Client: The target is a bacterial carrier domain-containing protein: MDEATIRKNLKRWILDHSKVAVRGDLQDDTPILEQGILSSLDIVEFVLYIESLRGEEVDTDAIEPEVFTSVETLWKGFFEPLRKSA

The starting antibody Fv, numbered sequentially along each chain, is: VH: EVQLVESGGGLVQPGRSLRLSCTASGFNVEFAHVSWVRQAPGKGLEWVAEIIQDKGEVHTEYAESVKGRFTISRDDSKSIVYLQMNSLRTEDTALYYCTRLTFSFGSKGPKLNYYMDVWGKGTTVTVSS VL: DIQMTQSPSSVSASVGDRVTITCRASQSDVKYVNWYQQKPGKAPKLLIYAASRLASGVPSRFSGSGSGTDFTLTISSLQPEDFASYFCQQGRSSPYTFGGGTKVEME

This is the structural model for those sequences.
């Protein structure tokens, strides 16, 4: 699954689970927690979805909370390392 | 630049009410996880109450010792979190801190660890006859 | 509610000493312990989150560890500014309960 598709899937999941109206397309740098688009209460379910996109479990011991700032940080924290290993 | 400033403490008689304010700056209080923690004179820390918005709903939780007497709320336009304290008891005498919570992962798997990354200086409540 | 039992309640120590503070959770799967420092007359300050991760700006002489229900804060070589009270806090679920605190005092 290519980068563009992964980024699109992340945005779709975020918008589907948000209760806050987001005008237009969610940008890759939109601060999703700071703007209340998702809350800390959504993070567990989001990680399970991210694992499904990765095809493998997440090592949560290595993950800092800043990785959930935006789609850009999610890409860099969860997906970019996988592409380099392929 | 992130700050929390408490106010509204004072001396009150048992059975009376008092409202504390926590003014937030440097972040959006509407989507923040905020709590009150108190410290009785010479004692340890006790978590009191929390407020967070999730999926368009406001969620609040209270320590058993204050449930039914205290109410946490917020005014997003003023960036203030309130603690309304009714039916005060001498045991409620404490320094009251406003705190912001954030999360991290603390173990393998998607379990969250919540911690207080920002503290105010506190406001003193004395309940005495 | 998850209870946090902290010991000792106080310790007298000298600059350069190794100080160890323990915190025990009442439930066996608590792995979410945070540690706070409180200097006299000041608000608490985060030292360690998620059992072992240092907060920003915290000196490396502070370390945290934990296994099962038992968690430890260690100061490897006590400095004059480390005389303070220390509190553990479980971060797994509300109420986010604190240990009773440990006062580290000059001998």
């Amino acid at each position: 699954m290519d980068e563009a598709t992964i980024r699109k899937n992340l945005k779709r999941w975020i918008l589907d689970h948000s209760k806050v109206a987001v005008r237009g397309d969610l940008q890759d740098d939109t601060p999703i927690l700071e703007q209340g688009i998702l809350s800390s209460l959504d993070i567990v379910e989001f990680v399970l979805y991210i694992e499904s996109l990765r095809g493998e479990e997440v090592d949560t011991d290595a993950i800092e909370p800043e990785v959930f700032t935006s789609v850009e940080t999610l890409w860099k924290g969860f997906f970019e390392p996988l592409r380099k290993s392929a | 630049e992130v700050q929390l400033v408490e106010s509204g403490g004072g001396l009150v008689q048992p059975g009376r009410s008092l409202r504390l304010s926590c003014t937030a700056s440097g972040f959006n209080v509407e989507f923040a996880h905020v709590s009150w923690v108190r410290q009785a004179p010479g004692k340890g820390l006790e978590w009191v109450a929390e407020i967070i918005q999730d999926k368009g709903e406001v969620h609040t939780e209270y320590a058993e010792s204050v449930k039914g007497r205290f109410t946490i709320s917020r005014d997003d336009s003023k960036s203030i979190v309130y603690l309304q304290m009714n039916s005060l008891r001498t045991e409620d005498t404490a320094l009251y801190y406003c705190t912001r919570l954030t999360f991290s992962f603390g173990s393998k798997g998607p379990k969250l660890n919540y911690y207080m990354d920002v503290w105010g200086k506190g406001t003193t409540v004395t309940v005495s006859s | 509610d998850i209870q946090m039992t902290q010991s000792p309640s106080s310790v007298s120590a000298s600059v350069g000493d190794r100080v160890t503070i323990t915190c025990r959770a009442s439930q066996s799967d608590v792995k979410y312990v945070n540690w706070y420092q409180q200097k006299p007359g000041k608000a608490p300050k985060l030292l360690i989150y998620a059992a072992s991760r240092l907060a920003s700006g915290v000196p490396s002489r502070f370390s945290g560890s934990g296994s099962g229900t038992d968690f430890t804060l260690t100061i490897s070589s006590l400095q004059p500014e480390d005389f303070a009270s220390y509190f553990c806090q479980q971060g797994r679920s509300s109420p986010y309960t604190f240990g009773g605190g440990t006062k580290v005092e000059m001998e």

Consultant: All the structures and outcomes discussed here are computed predictions, not measurements.

Client: What does HC Phe105Ser do?

Consultant: This CDR-H3 phenylalanine lies against target Ile43, Val47, Thr60, Ile63 and Phe68. Predicted affinity falls with serine, so the parent sequence stays. The mutant cannot be placed reliably, but serine is probably too small and polar for that hydrophobic patch.

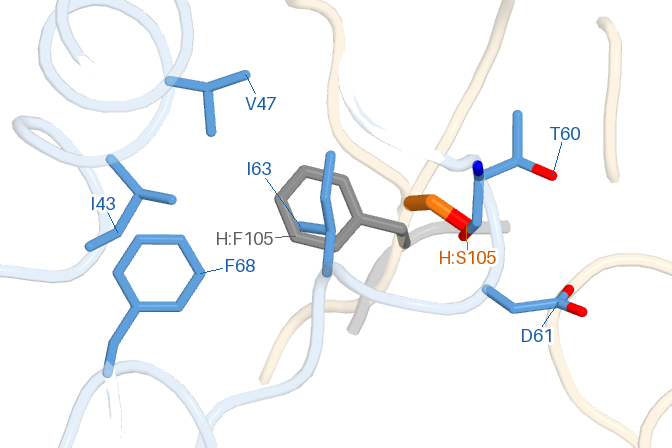
HC Phe105Ser, with the old side chain gray, the new one orange, and target residues including Ile43, Val47 and Phe68 blue. Only one of the repeated predictions is pictured each time, with dashes for its possible hydrogen bonds; the text follows the consensus of the predictions, so the two can differ.

Client: And HC Asp54His?

Consultant: The CDR-H2 aspartate hydrogen-bonds to target Ser39 and touches Leu41, close to the target's negative Asp42. Histidine is favored by the calculation and joins the parent sequence. It keeps both contacts and likely relieves the charge repulsion.

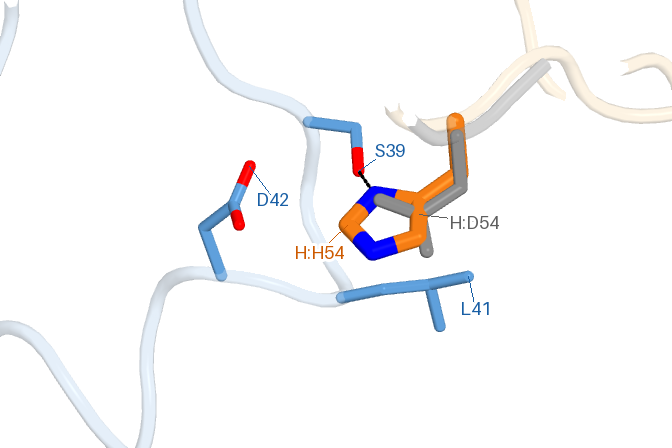
HC Asp54His beside target Ser39, Leu41 and Asp42.

Client: What about HC Pro110Tyr/LC Tyr32Trp?

Consultant: The CDR-H3 proline touches target Val44; the CDR-L1 tyrosine has no stable contact. Predicted affinity rises, and both substitutions are kept. HC Tyr110 reaches target Val47, Leu48, Glu51 and Thr60, hydrogen-bonding to Glu51, while LC Trp32 finds no consistent partner. That suggests the new tyrosine helps, though neither substitution is tested alone.

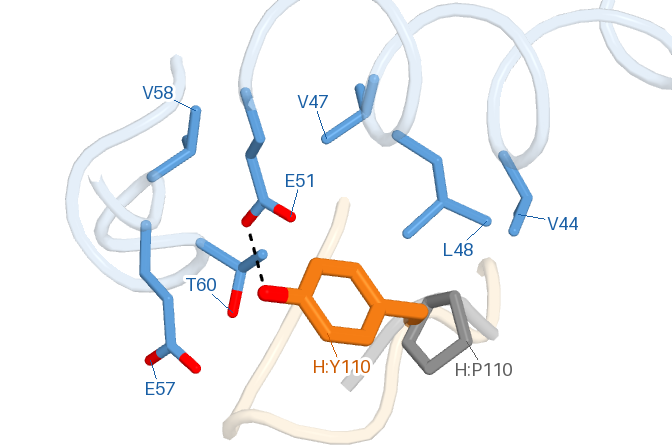
HC Pro110Tyr near target Val44, Val47, Leu48 and Glu51.

Client: How does HC Lys55Ser/LC Arg53Ala fare?

Consultant: The CDR-H2 lysine forms a salt bridge with target Asp42, bonds to the His17 backbone and touches Lys19. The CDR-L2 arginine bonds to target Asp61's backbone. The pair is predicted to impair binding and is dropped. Only the Lys19 contact survives, so lost polar interactions are the likely cost.

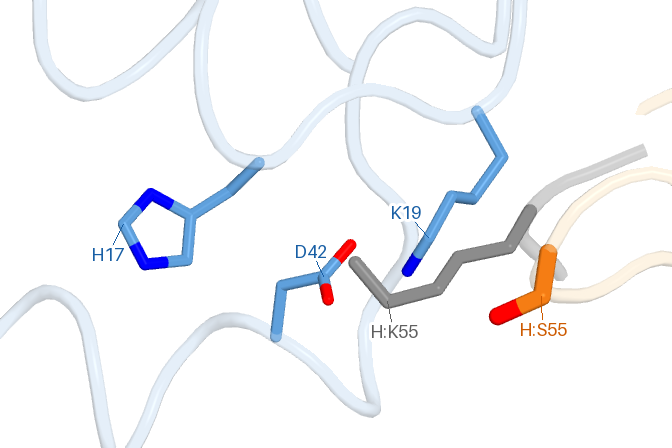
HC Lys55Ser with target His17, Lys19 and Asp42.

Client: And LC Tyr49Arg/Arg53Met?

Consultant: The framework tyrosine grazes target Glu64 and Pro65, and the arginine has its backbone bond to target Asp61. Predicted affinity is lower, so neither is kept. The new arginine only brushes Pro65, and methionine Asp61. Methionine's side chain cannot donate that hydrogen bond, which may contribute.

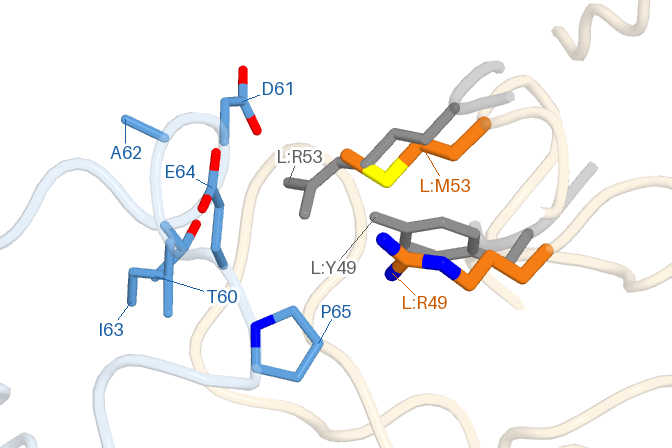
LC Tyr49Arg/Arg53Met near target Asp61, Glu64 and Pro65.

Client: What of HC Gln53Leu/HC Lys108Ser/LC Tyr96Trp?

Consultant: The glutamine skims target Ser39, the lysine skims target Thr60 and Asp61, and the tyrosine has no lasting contact. Predicted affinity is essentially unchanged, and the parent sequence stands. Leucine still skims Ser39, serine skims Thr60 and tryptophan stays unengaged, so these side chains appear peripheral.

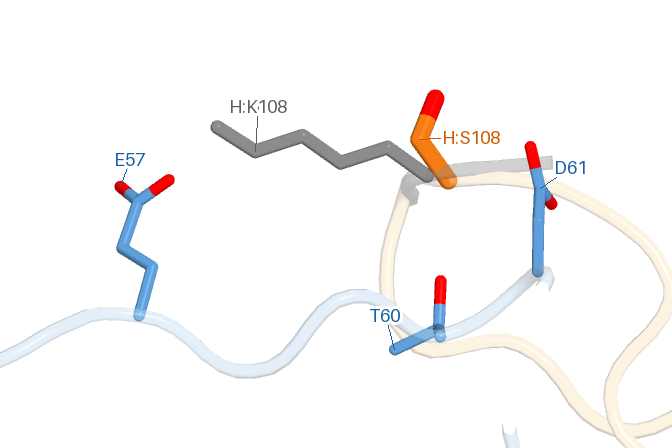
HC Lys108Ser near target Glu57, Thr60 and Asp61.

Client: How about HC Phe31Leu/LC Arg53Lys?

Consultant: The CDR-H1 phenylalanine rests on target Glu34, Gln35 and Gly36; the arginine bonds to target Asp61. The mutant is strongly disfavored by the calculation and set aside. No dependable structure emerges. Although both substitutions look conservative, the flat ring or arginine's longer reach may matter.

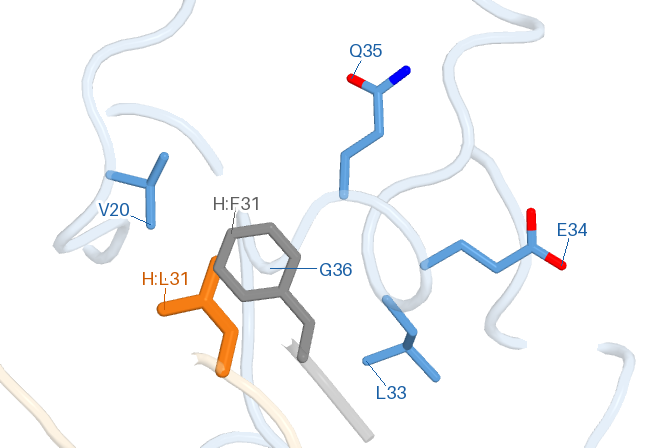
HC Phe31Leu beside target Glu34, Gln35 and Gly36.

Client: And HC Phe103Pro/Tyr110Trp?

Consultant: The phenylalanine contacts target Leu33, Ser40, Ile43 and Phe68, and the tyrosine bonds to target Glu51. Predicted affinity falls sharply, so both are discarded. The binding geometry is uncertain. Proline removes an aromatic ring and could distort CDR-H3, while tryptophan is bulkier than tyrosine and lacks its hydroxyl.

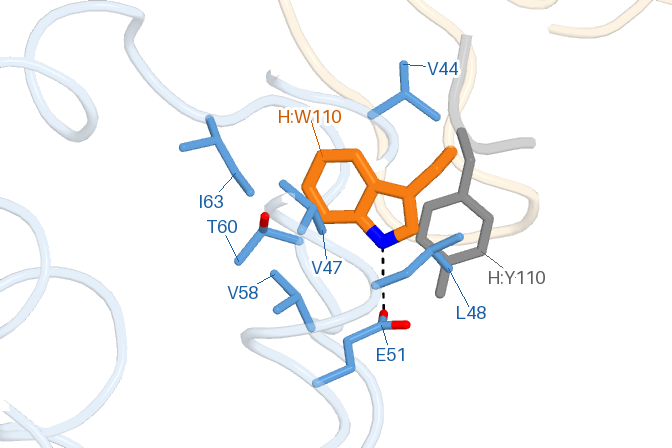
HC Tyr110Trp near target Val47, Leu48 and Glu51.

Client: What happens with HC Phe31Ile/Phe105Met?

Consultant: The first ring covers target Glu34 to Gly36, the second the patch around target Ile43. The pair is predicted to destabilize the complex greatly and is not kept. Without a trustworthy model I can only infer that hydrophobicity alone is insufficient at one or both sites.

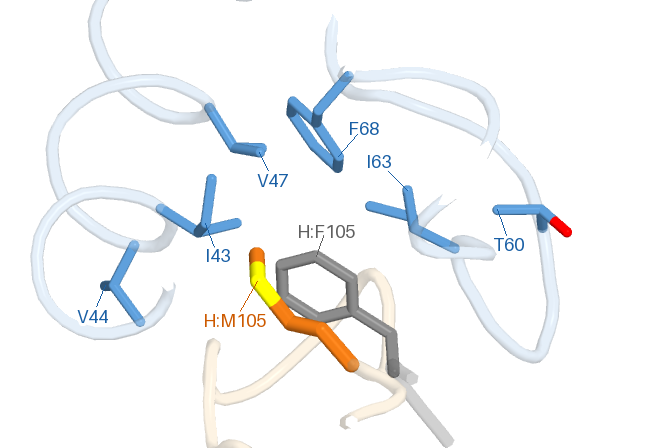
HC Phe105Met among target Ile43, Val47, Ile63 and Phe68.

Client: And HC His54Leu/LC Arg53Tyr?

Consultant: The histidine bonds to target Ser39 and touches Leu41; the arginine bonds to target Asp61. Predicted affinity is far lower, leaving the parent sequence in place. New contacts cannot be assigned, but leucine has no side-chain group for hydrogen bonding, and tyrosine may not replace arginine's bond.

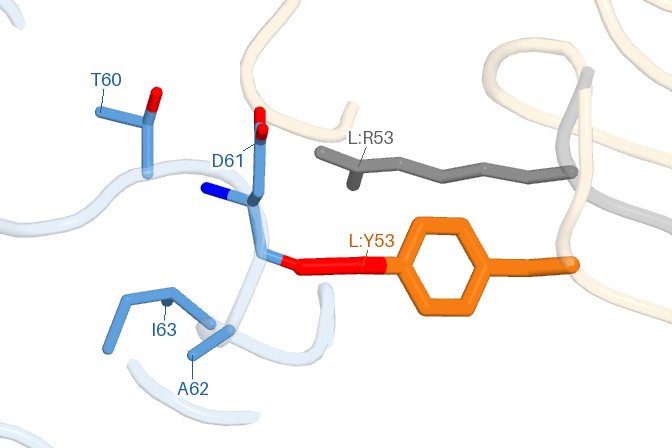
LC Arg53Tyr beside target Asp61, Ala62 and Ile63.

Client: What about HC Lys55Arg/Tyr114Thr?

Consultant: The lysine engages target His17, Lys19 and Asp42; the CDR-H3 tyrosine lies against target Ser40 and hydrogen-bonds to it. The calculation heavily disfavors this mutant, so it is dropped. Its placement is unresolved. The positive charge remains, so arginine's shape or threonine's shorter reach could be responsible.

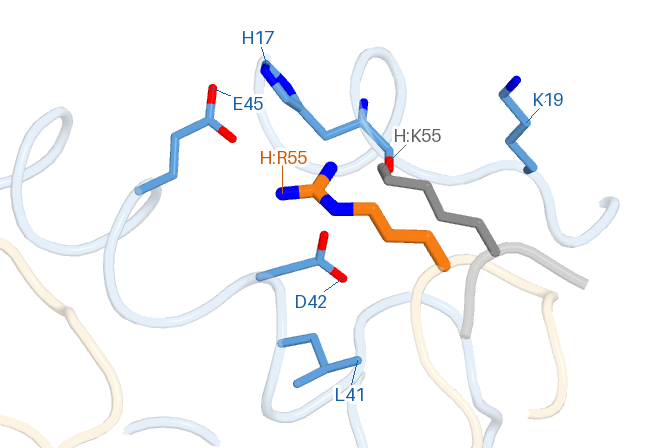
HC Lys55Arg laid onto the earlier design's pose, near target His17, Lys19 and Asp42.

Client: And LC Asp29Asn?

Consultant: This CDR-L1 aspartate has no persistent target contact. The substitution is predicted to impair binding, so aspartate stays. Asparagine has none either, and the contacts do not explain the result.

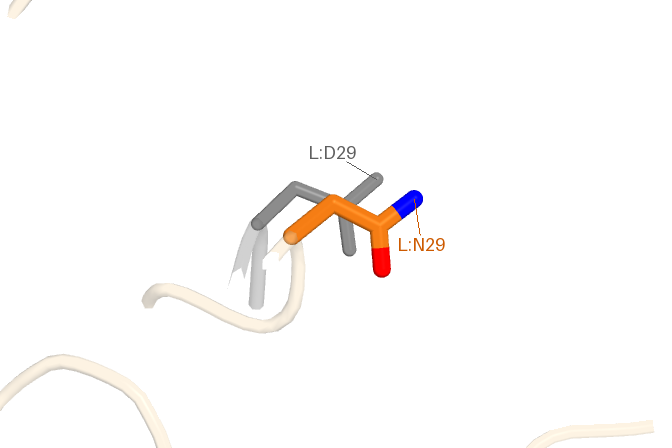
LC Asp29Asn, with no target residue close enough to draw.

Client: How does HC Phe31Tyr/LC Lys31Tyr/LC Ala51Thr do?

Consultant: The phenylalanine covers target Glu34 to Gly36, while neither LC residue steadily meets the target. Predicted affinity is much higher, and all three enter the parent sequence. HC Tyr31 rests on target Gln35 and Gly36, and the two LC positions remain unengaged. In CDR-H3, HC Phe105 and Ser107 gain backbone hydrogen bonds to target Ile63 and Thr60, respectively, though some packing on target Val47 and Thr60 goes. The loop may sit better, but no single substitution can be credited.

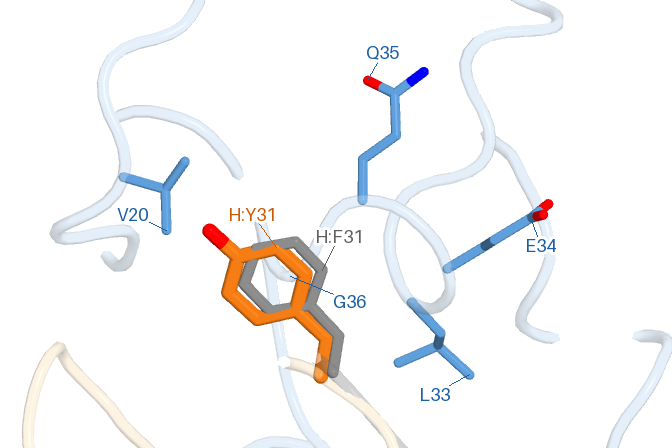
HC Phe31Tyr beside target Glu34, Gln35 and Gly36.

Client: What of HC Ile52Leu/Thr102Met/Gly106Arg?

Consultant: These lightly touch target Ser40, Pro65 and the Thr60 to Ala62 stretch, respectively. Predicted affinity falls steeply, and none is kept. Leucine now packs against target Leu41 and methionine against Pro65, while arginine grazes Asp61. However, HC Ser107 loses its backbone pairing with target Thr60, and LC Trp32 loses a bond it makes to target Asp61 in the parent sequence. Perhaps replacing the flexible glycine shifts the loop.

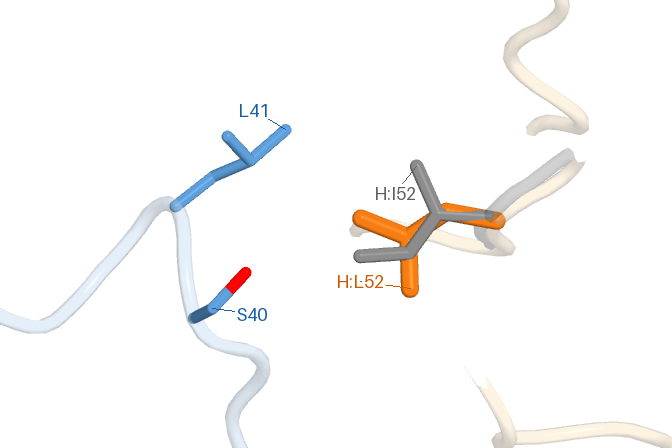
HC Ile52Leu near target Ser40 and Leu41.

Client: And HC Tyr31Asn/Tyr115Thr?

Consultant: The first tyrosine covers target Gln35 and Gly36; the second brushes target Pro65. The pair is predicted to impair binding severely and is discarded. Asparagine retains packing and bonds to the backbone of target Glu34 and Gln35, but threonine loses contact. HC Lys55 also loses its salt bridge and hydrogen bond, and HC Phe105 its backbone bond, which may outweigh the local gains.

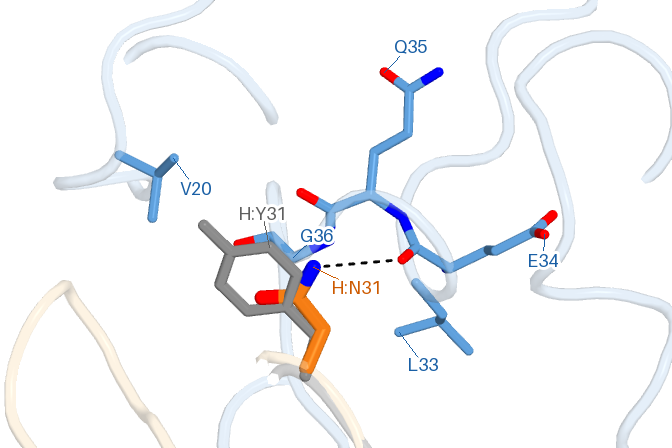
HC Tyr31Asn beside target Glu34, Gln35 and Gly36.

Client: Which design is best overall?

Consultant: The one carrying HC Phe31Tyr/Asp54His/Pro110Tyr and LC Lys31Tyr/Tyr32Trp/Ala51Thr, with a confidently modelled interface and predicted affinity far above the start: VH: EVQLVESGGGLVQPGRSLRLSCTASGFNVEYAHVSWVRQAPGKGLEWVAEIIQHKGEVHTEYAESVKGRFTISRDDSKSIVYLQMNSLRTEDTALYYCTRLTFSFGSKGYKLNYYMDVWGKGTTVTVSS VL: DIQMTQSPSSVSASVGDRVTITCRASQSDVYWVNWYQQKPGKAPKLLIYATSRLASGVPSRFSGSGSGTDFTLTISSLQPEDFASYFCQQGRSSPYTFGGGTKVEME

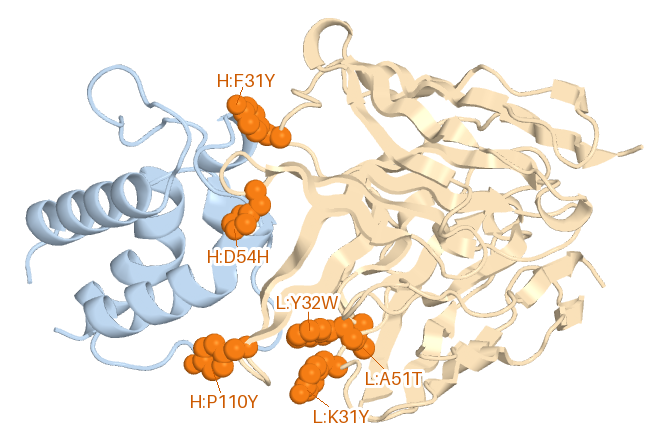
The whole final complex, target pale blue and binder pale orange, with side chains that differ from the start as orange spheres.

Client: So what does this target want from a binder?

Consultant: The predictions favor a hydrophobic CDR-H3 core, with HC Phe103, Phe105 and Leu112 around target Ile43, and backbone bonds from HC Phe105 and Ser107 to the adjacent target loop. At HC 54 they favor histidine, which bonds to target Ser39 without placing a negative charge near Asp42.

Evidence from combined substitutions also favors an aromatic ring at HC 31, HC Lys55 opposite target Asp42, tyrosines at HC 110 and 114 bonding to target Glu51 and Ser40, and LC Arg53 reaching the target backbone. The predictions argue against swapping the contacting rings for smaller or aliphatic side chains, and against adding packing at the expense of existing hydrogen bonds.